The target is an NmrA-like domain-containing protein from the Colletotrichum acutatum species complex.

Target sequence: MHYSTISSSRFYVPSAKKYVTLYPVPPNTPYPYVGDPVINGGIFVRRLVKNSPPPGSFIRCNVETLTMESYLAAWGRATGLAPEESSTAAVQISPQSYVDLWGAMAQEQLSQWQFFQWVQDHYPPTWEGVTIVEGMDLLTDEDKKELLSVEESLKWYDWSAFGKKPTAKAVTGRFST

Starting minibinder sequence: MKIYLLNVNGEVYFFVSDDDDDDEARDRIKKFVDPMNDDFPPFFASVEVVVYDDDNVYVIVFF

Computed backbone of the complex, before any changes:
Amino acid sequence: MHYSTISSSRFYVPSAKKYVTLYPVPPNTPYPYVGDPVINGGIFVRRLVKNSPPPGSFIRCNVETLTMESYLAAWGRATGLAPEESSTAAVQISPQSYVDLWGAMAQEQLSQWQFFQWVQDHYPPTWEGVTIVEGMDLLTDEDKKELLSVEESLKWYDWSAFGKKPTAKAVTGRFST
Amino acid sequence: MKIYLLNVNGEVYFFVSDDDDDDEARDRIKKFVDPMNDDFPPFFASVEVVVYDDDNVYVIVFF
Repeated sequence: MHYSTISSSRFYVPSAKKYVTLYPVPPNTPYPYVGDPVINGGIFVRRLVKNSPPPGSFIRCNVETLTMESYLAAWGRATGLAPEESSTAAVQISPQSYVDLWGAMAQEQLSQWQFFQWVQDHYPPTWEGVTIVEGMDLLTDEDKKELLSVEESLKWYDWSAFGKKPTAKAVTGRFST
Repeated sequence: MKIYLLNVNGEVYFFVSDDDDDDEARDRIKKFVDPMNDDFPPFFASVEVVVYDDDNVYVIVFF
């Protein structure tokens, strides 16, 4: 559900001819992505209905692991705004500078990025009574062919968002961004 | 069978339950999330519940 969690920090630097993101952790911090939550999420659910792991299992849905730099490059290609390999840059700033720039709303984002740093040394947690299954290991080859990459997901979402995207009023909807 | 969608600090999980009681499923989910909160406060986790039962799909969103 985090297709645009970092979009608020993205800006163009005319002298460098680059789109830049300021990032409060090392730019090579890995970040697991599900991609398009509707399409890819639906593929996982369909597989779980057909052939589920034992009840009580937690299924981790990582379709593609990216860094900030590789995500920003995928965004540049998907939107056409920065299609060249050198047209984007992820620049590290201090956590304090990150909060100073974007205020209190940035504090939750900072915690999220710092969590993924912390997790590299403490993951996977093998807590007593918890079973974690990699979601990709459940998918067939045919299921995997249907998955959208992060770049493909960005094309679909951005294209749909440019016009006045029809928003169905459902009794319940997904609350995720 | 019910399938729950979890957003744990931006990471996506599904939880599979054969329980008819959502309170039991919630207790299992809490057991999963709480150790992460204990080790990394001020960690925030949101739980979005999507229930899939037989051929029916329910979407339940928590705010």

All structures and binding changes described here are computational predictions, and none has been checked by experiment.

## Variant 1

In p.Phe15Asn/p.Ile29Val/p.Phe32Asp, three binder residues around target Phe58 change. Phe15, on strand 2, also touches target Gly56. On the helix, Ile29 only grazes Phe58, while Phe32 also meets target Val130 and Ile132.

Where these mutations are made, predicted affinity slips. Asn15 hydrogen-bonds to the backbone of target Gly56 and Ser57, but Asp32 keeps only Phe58, and the binder shifts. Polar groups probably cannot replace two rings on this hydrophobic patch.

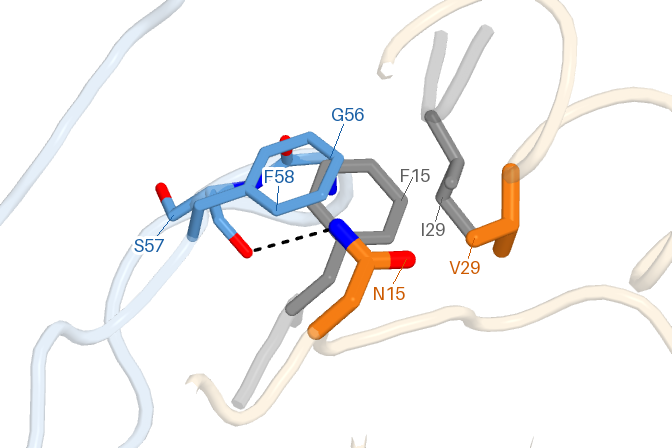
Mutations p.Phe15Asn/p.Ile29Val beside target Gly56, Ser57 and Phe58, with old side chains gray, new ones orange and target residues blue. Here and below, any dashes link polar atoms that lie close in one sampled model; the discussion ignores those that don't recur across predictions.

## Variant 2

The mutations are p.Ile3Tyr/p.Glu11Leu/p.Ile29Trp. Ile3, on strand 1, touches target Leu48; Glu11, on strand 2, meets target Pro32, Arg60 and Phe116; Ile29 skims target Phe58.

With these changes, binding would probably be compromised. Tyr3 hydrogen-bonds to target Leu48 and Ser52, and Trp29 rests on Phe58, but Leu11 trades Arg60 for target Phe115 and Val119. Losing an acid near the arginine, or the accompanying shift of the binder, may outweigh the gains.

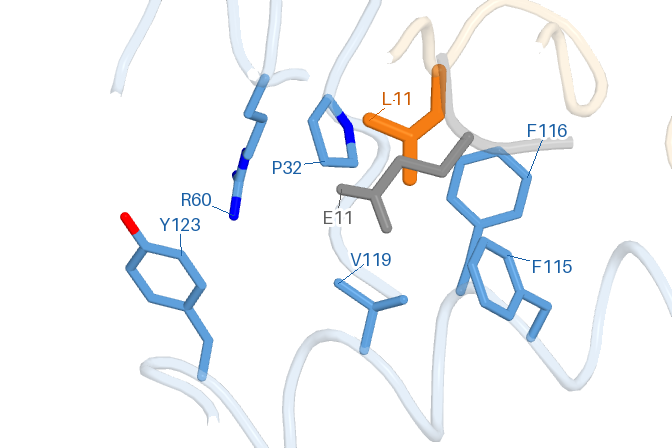
Mutation p.Glu11Leu among target Pro32, Arg60, Phe115, Phe116 and Val119.

## Variant 3

Both sites in p.Tyr52Trp/p.Asp54Phe lie in a binder loop. Tyr52 covers target Val45 and Val49, while Asp54 has no lasting contact.

This variant is predicted to bind about as tightly as the best design so far, still the starting sequence, and is not kept. Trp52 takes Val45 and Phe54 takes Val49, so two rings seem merely to share the work of one.

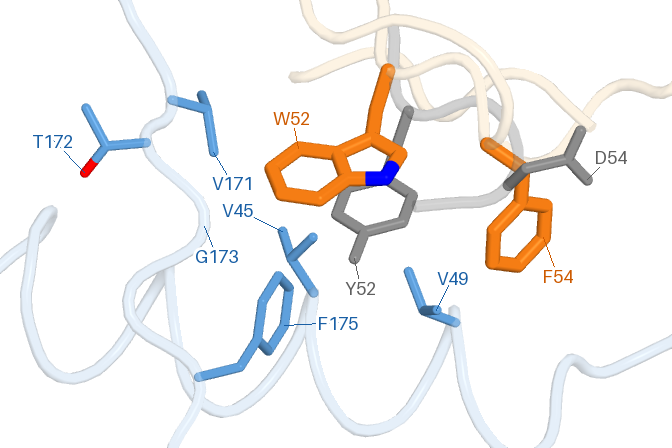
Mutations p.Tyr52Trp/p.Asp54Phe near target Val45 and Val49.

## Variant 4

Consider p.Phe14Leu/p.Asp39Gln. Phe14, on strand 2, sits among target Phe44, Val45, Leu48 and Cys61 and pairs its backbone with target Ile59. Helical Asp39 touches target Trp118.

The pair makes little difference to modelled binding and is dropped. Both replacements keep those contacts, although the binder moves. Leucine is apparently hydrophobic enough to stand in for this ring.

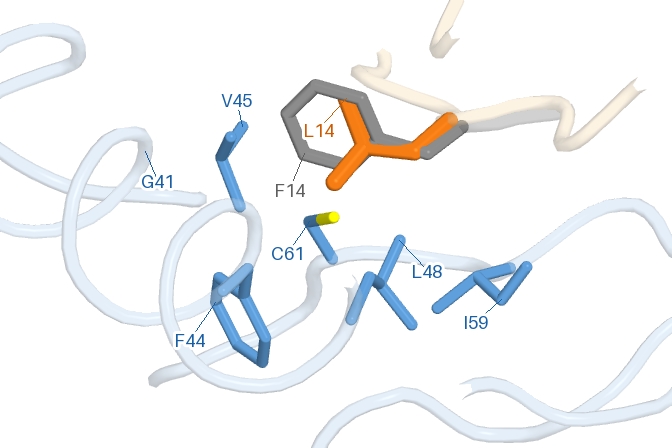
Mutation p.Phe14Leu among target Phe44, Val45, Leu48 and Cys61.

## Variant 5

Strand 2 carries p.Glu11Arg/p.Val16Thr. Glu11 lies against target Arg60, while Val16 touches target Leu48 and forms backbone hydrogen bonds with target Gly56 and Ser57.

Where both are replaced, computed affinity falls. Arg11 puts a positive charge beside Arg60, and the more polar Thr16 retains only the Gly56 bond. Charge repulsion and looser strand pairing could each contribute.

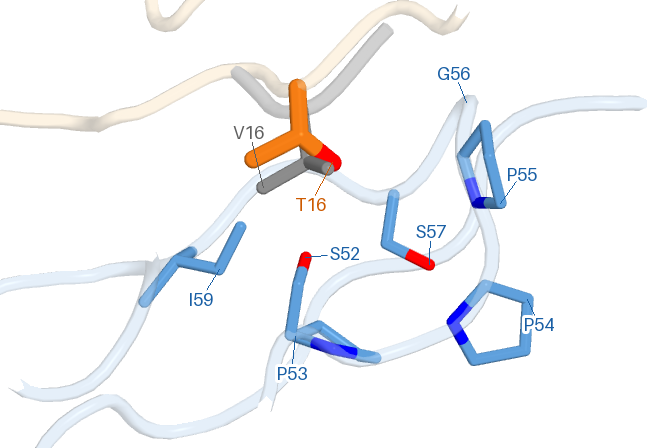
Mutation p.Val16Thr beside target Pro55, Gly56 and Ser57.

## Variant 6

With p.Ile3Val/p.Phe15Val/p.Ile29Glu, the contacts in question are Ile3 with target Leu48, Phe15 with target Gly56 and Phe58, and the light touch of Ile29 on Phe58.

If these mutations were made, binding would be expected to suffer severely. No reliable bound arrangement emerges, so new contacts cannot be assigned. Shrinking two hydrophobic side chains while adding a charge near Phe58 plausibly undermines the packing.

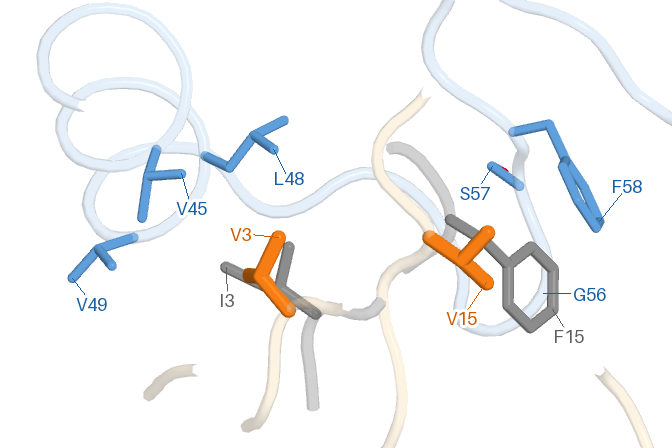
Mutations p.Ile3Val/p.Phe15Val with target Leu48, Gly56 and Phe58.

## Variant 7

Next comes p.Tyr13Asp/p.Phe40Asn/p.Glu48Phe. Tyr13, on strand 2, lies against target Ile59 and Arg60, and loop residue Phe40 against target Gln114, Phe115 and Trp118. Binder Glu48, on strand 3, has no stable target partner.

This variant is predicted to bind far less tightly than the best design so far. It cannot be placed on the target with confidence, perhaps because small polar residues replace rings at two separate patches.

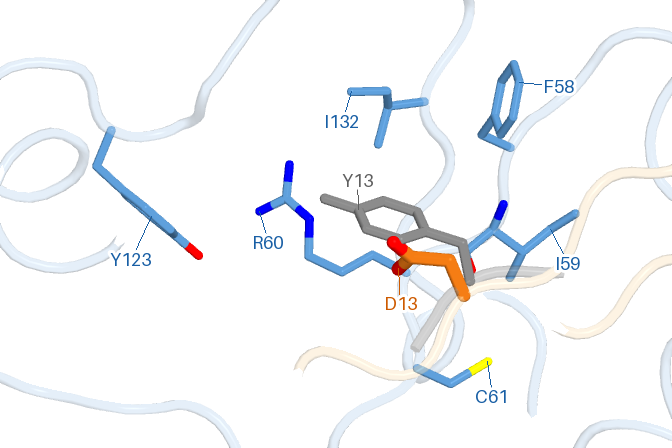
Mutation p.Tyr13Asp near target Ile59 and Arg60.

## Variant 8

Let's look at p.Glu11Ala/p.Phe15Leu, on strand 2. Glu11 meets target Pro32, Arg60 and Phe116, and Phe15 meets target Gly56 and Phe58.

The pair hurts predicted binding. Ala11 reaches only Phe116. Leu15 keeps both partners, but binder Val16 loses its backbone bond to target Ser57. Lost reach at 11 or the missing flat ring at 15 may be responsible.

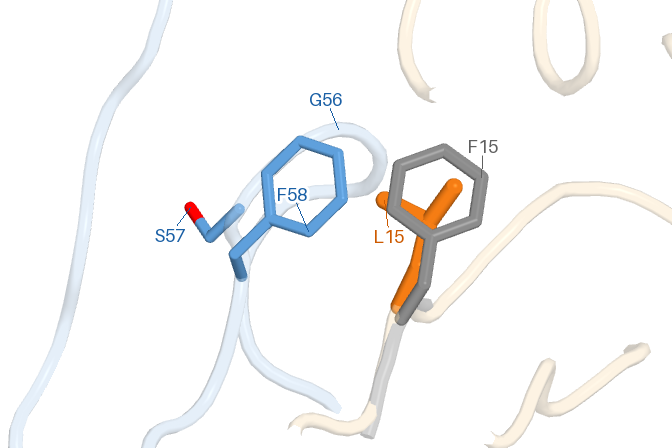
Mutation p.Phe15Leu beside target Gly56, Ser57 and Phe58.

## Variant 9

Two loop residues change in p.Phe43Val/p.Val61Gln. Phe43 touches target Phe115, while binder Val61 has no lasting target contact.

Where these mutations are made, predicted affinity climbs, and this becomes the best design so far. Val43 still meets Phe115, Gln61 stays uninvolved, and binder Val50 gains target Val45. The smaller residue at 43 may let the binder settle better, but the contacts do not clearly explain the gain. Both mutations carry forward.

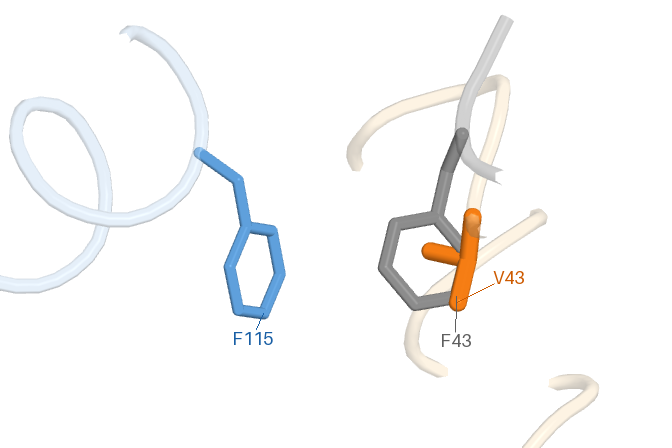
Mutation p.Phe43Val beside target Phe115.

## Variant 10

In p.Val12Pro/p.Phe40Tyr/p.Val57Ile, the strand 2 residue Val12 starts out touching target Met1, Val34 and Cys61, with a backbone bond to the last. Phe40 meets target Gln114, Phe115 and Trp118, and loop residue Val57 has no regular partner.

With all three changed, binding would be expected to weaken. Pro12 keeps the bond but loses Met1, Tyr40 keeps only Trp118, and Ile57 reaches target Gly42 and Val45. Proline may strain the strand, and the tyrosine hydroxyl may displace the ring.

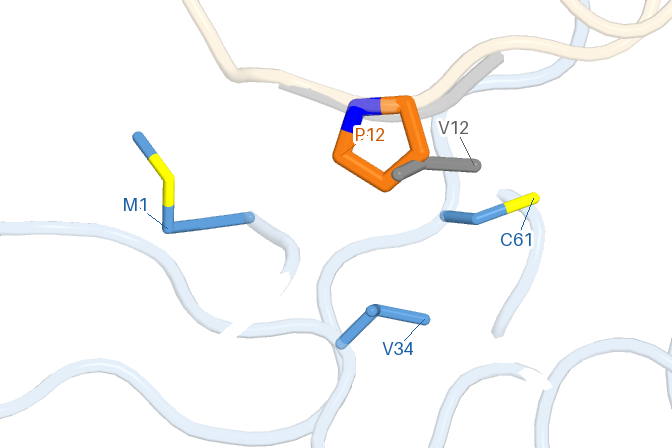
Mutation p.Val12Pro near target Met1, Val34 and Cys61.

## Variant 11

The set p.Val12Pro/p.Val50Ile/p.Phe62Ile again alters Val12, beside target Cys61. In the binder's loops, Val50 touches target Val45 and Phe62 makes no persistent contact.

This variant is modelled as binding less tightly than the best design so far. Pro12 again loses target Met1, Ile50 leaves Val45, and Ile62 gains nothing. The repeat casts suspicion on proline without isolating it.

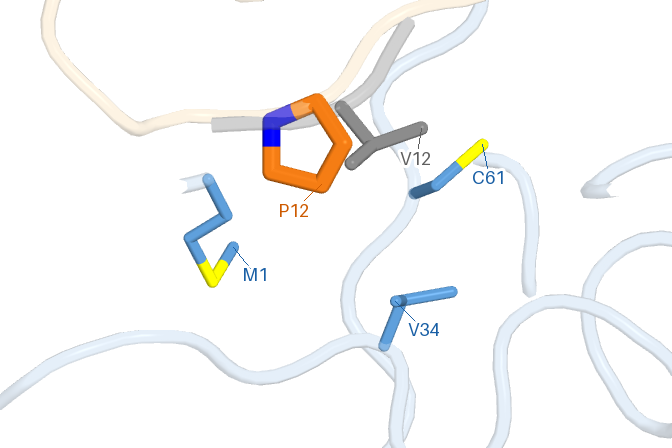
Mutation p.Val12Pro with target Met1, Val34 and Cys61.

## Variant 12

Take p.Asp18Tyr/p.Phe32Leu/p.Pro35Gly. Loop residue Asp18 touches target Pro55. On the helix, Phe32 meets target Phe58, Val130 and Ile132, and Pro35 meets target Trp127.

Predicted binding hardly changes, and the set is not kept. Tyr18 adds target Ser52 and a hydrogen bond to the backbone of target Pro53. Leu32 swaps Ile132 for Trp127, to which the Gly35 backbone also bonds. Binder Val16 loses its bond to target Ser57, so gains and losses may cancel.

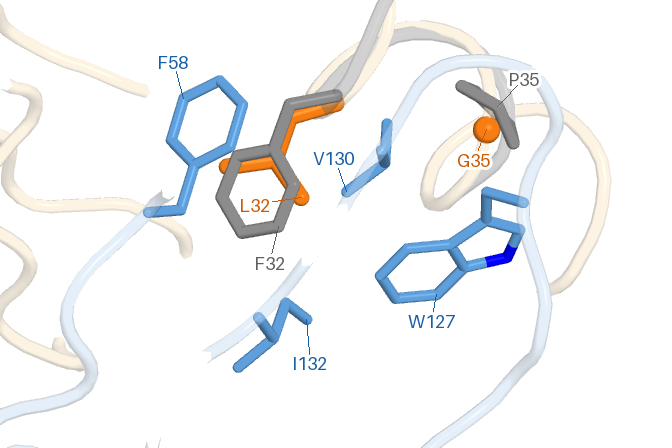
Mutations p.Phe32Leu/p.Pro35Gly near target Phe58, Trp127, Val130 and Ile132.

## Variant 13

Before p.Leu5Phe/p.Val12Leu/p.Phe44Leu, Leu5 on strand 1 touches target Phe175, Val12 touches target Met1, Val34 and Cys61, and binder loop residue Phe44 touches target Glu108.

Once the mutations are made, computed affinity drops. Phe5 and Leu44 lose steady contact, Leu12 loses Met1, and the binder shifts. All three remain hydrophobic, which suggests a problem of shape.

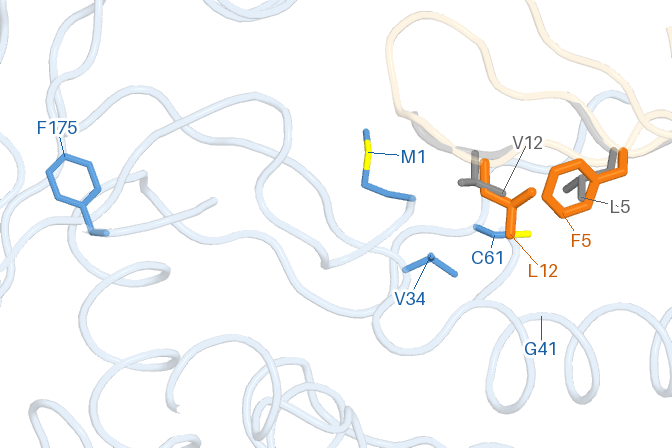
Mutations p.Leu5Phe/p.Val12Leu with target Met1, Val34, Cys61 and Phe175.

## Variant 14

In p.Phe15Gln/p.Ile29Val/p.Phe40Ile, the outgoing Phe15 and Ile29 both rest on target Phe58. Phe15 also touches target Gly56, and Phe40 meets target Gln114, Phe115 and Trp118.

If these were replaced, binding is predicted to be compromised. Val29 keeps Phe58, but Gln15 loses Gly56 and Ile40 loses Gln114. The broad phenylalanine rings probably cover these surfaces better.

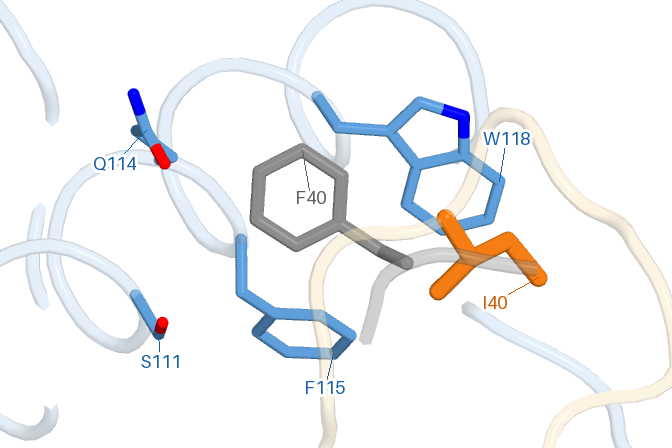
Mutation p.Phe40Ile beside target Gln114, Phe115 and Trp118.

## Variant 15

The pair p.Asn9His/p.Tyr58Trp alters two loop residues. Asn9 touches target Gln112 and Phe115, while binder Tyr58 has no lasting target contact.

This variant is expected to bind less tightly than the best design so far. His9 keeps only Phe115, and Trp58 finds no partner. The bulkier histidine may fit poorly beside Gln112.

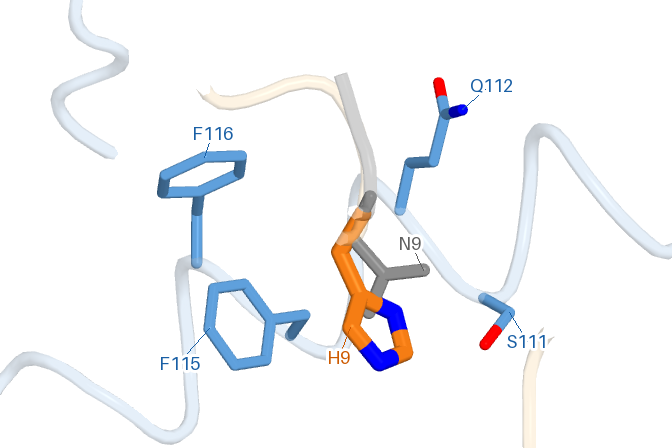
Mutation p.Asn9His near target Gln112 and Phe115.

## Variant 16

Let's turn to p.Val16Ala/p.Phe32Tyr. Val16 touches target Leu48 and pairs with the backbone of target Gly56 and Ser57. Phe32 lies against target Phe58, Val130 and Ile132.

The pair greatly harms predicted binding. Ala16 loses both backbone bonds and only brushes the target, Tyr32 loses Ile132, and the binder shifts, giving up contacts with target Trp127 and Trp118. Alanine favors strands less than valine and may let the pairing fray, while the added hydroxyl may not suit the hydrophobic patch.

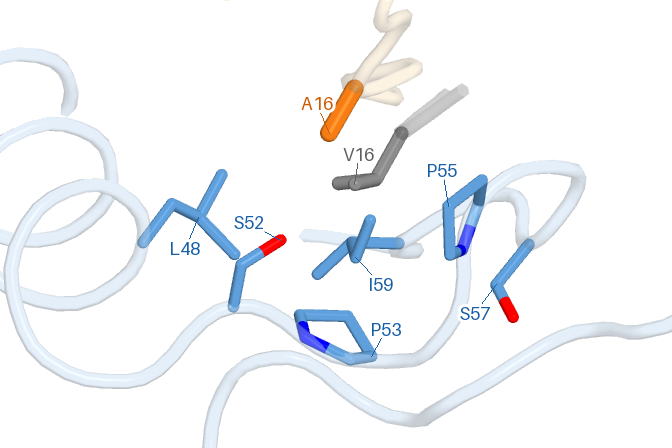
Mutation p.Val16Ala near target Leu48, Ser52, Pro55 and Ser57.

## Variant 17

The set p.Ile3Phe/p.Pro35Gln/p.Val57Ile spans strand 1, the helix and a loop. Ile3 touches target Leu48, Pro35 touches target Trp127, and Val57 has no regular partner.

Where these mutations are made, predicted affinity rises, and all three pass into the best design so far. Phe3 spreads across target Leu48, Val49 and Ser52. Gln35 keeps Trp127 and hydrogen-bonds to the backbone of target Glu128, and Ile57 reaches target Gly42. Wider packing, the new bond and a helix relieved of proline could all help.

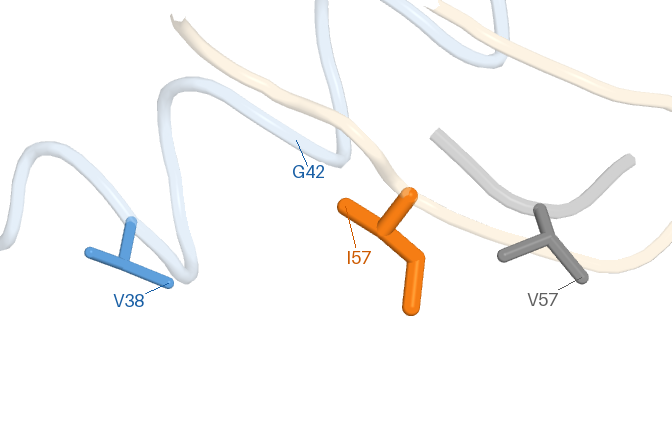
Mutation p.Val57Ile beside target Val38 and Gly42.

## Variant 18

Strand 2 receives p.Val12Pro/p.Phe15Leu. Val12 now touches target Val34 and Cys61, and Phe15 covers target Gly56, Ser57 and Phe58.

With both replaced, binding would be expected to weaken. Pro12 keeps its contacts, but Leu15 loses Ser57, and binder Phe3 loses target Ser52. A new salt bridge from binder Glu11 to target Arg60 apparently cannot offset thinner packing or a strained strand.

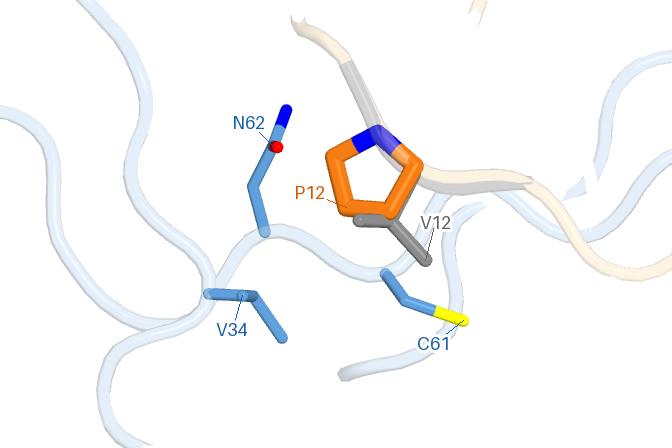
Mutation p.Val12Pro near target Val34, Cys61 and Asn62.

## Variant 19

Before p.Val12Pro/p.Ser17Leu/p.Tyr58Arg, Val12 meets target Val34 and Cys61, Ser17 on the same strand grazes target Pro55, and binder Tyr58 has no steady partner.

This variant is predicted to bind less tightly than the best design so far. Pro12 keeps its contacts, Leu17 and Arg58 add almost nothing, and binder Tyr13 loses a hydrogen bond to target Arg60, although the Glu11 salt bridge reappears. Proline may subtly distort the strand, but it is never tested alone.

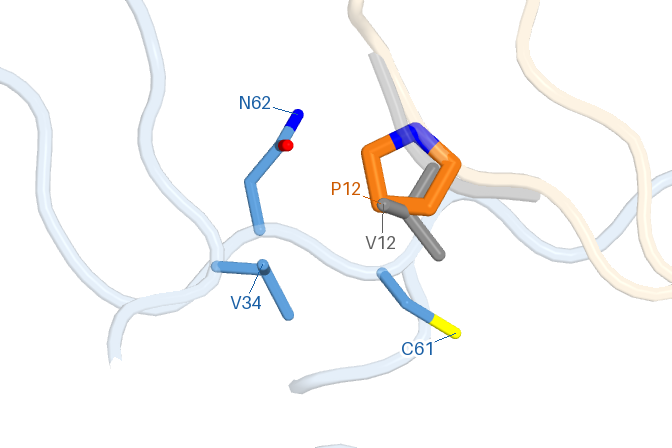
Mutation p.Val12Pro with target Val34, Cys61 and Asn62.

## What the target wants

The best design overall carries p.Ile3Phe/p.Pro35Gln/p.Phe43Val/p.Val57Ile/p.Val61Gln, from variants 9 and 17, and is predicted to bind far better than the start.

Final sequence: MKFYLLNVNGEVYFFVSDDDDDDEARDRIKKFVDQMNDDFPPVFASVEVVVYDDDNIYVIQFF

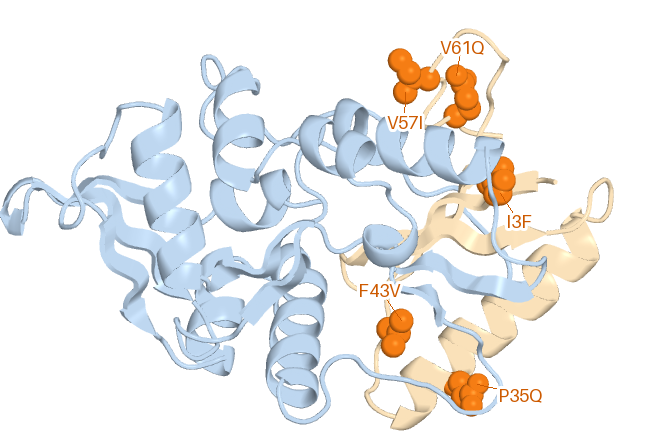
The final complex, with the target pale blue, the binder pale orange and side chains that differ from the start as orange spheres.

The predictions favor a binder whose strand 2 pairs with the target backbone from Gly56 to Cys61. Along that strand they favor valine at 12 and 16, rings at 13 and 15, phenylalanine or leucine at 14, and glutamate at 11 beside target Arg60. Around it, they favor a hydrophobic residue at 32 against target Phe58 and Val130, phenylalanine at 40 against target Phe115 and Trp118, and compact asparagine at 9.

The predicted gains come outside the paired strand, with binder Phe3, Gln35 and Ile57 in one group and Val43 and Gln61 in another. Because every variant combines mutations, each single-position preference is an inference.

The predictions argue against proline at binder position 12, alanine or threonine at 16, a positive charge at 11, and small or polar replacements for the rings at 13, 15, 32 and 40.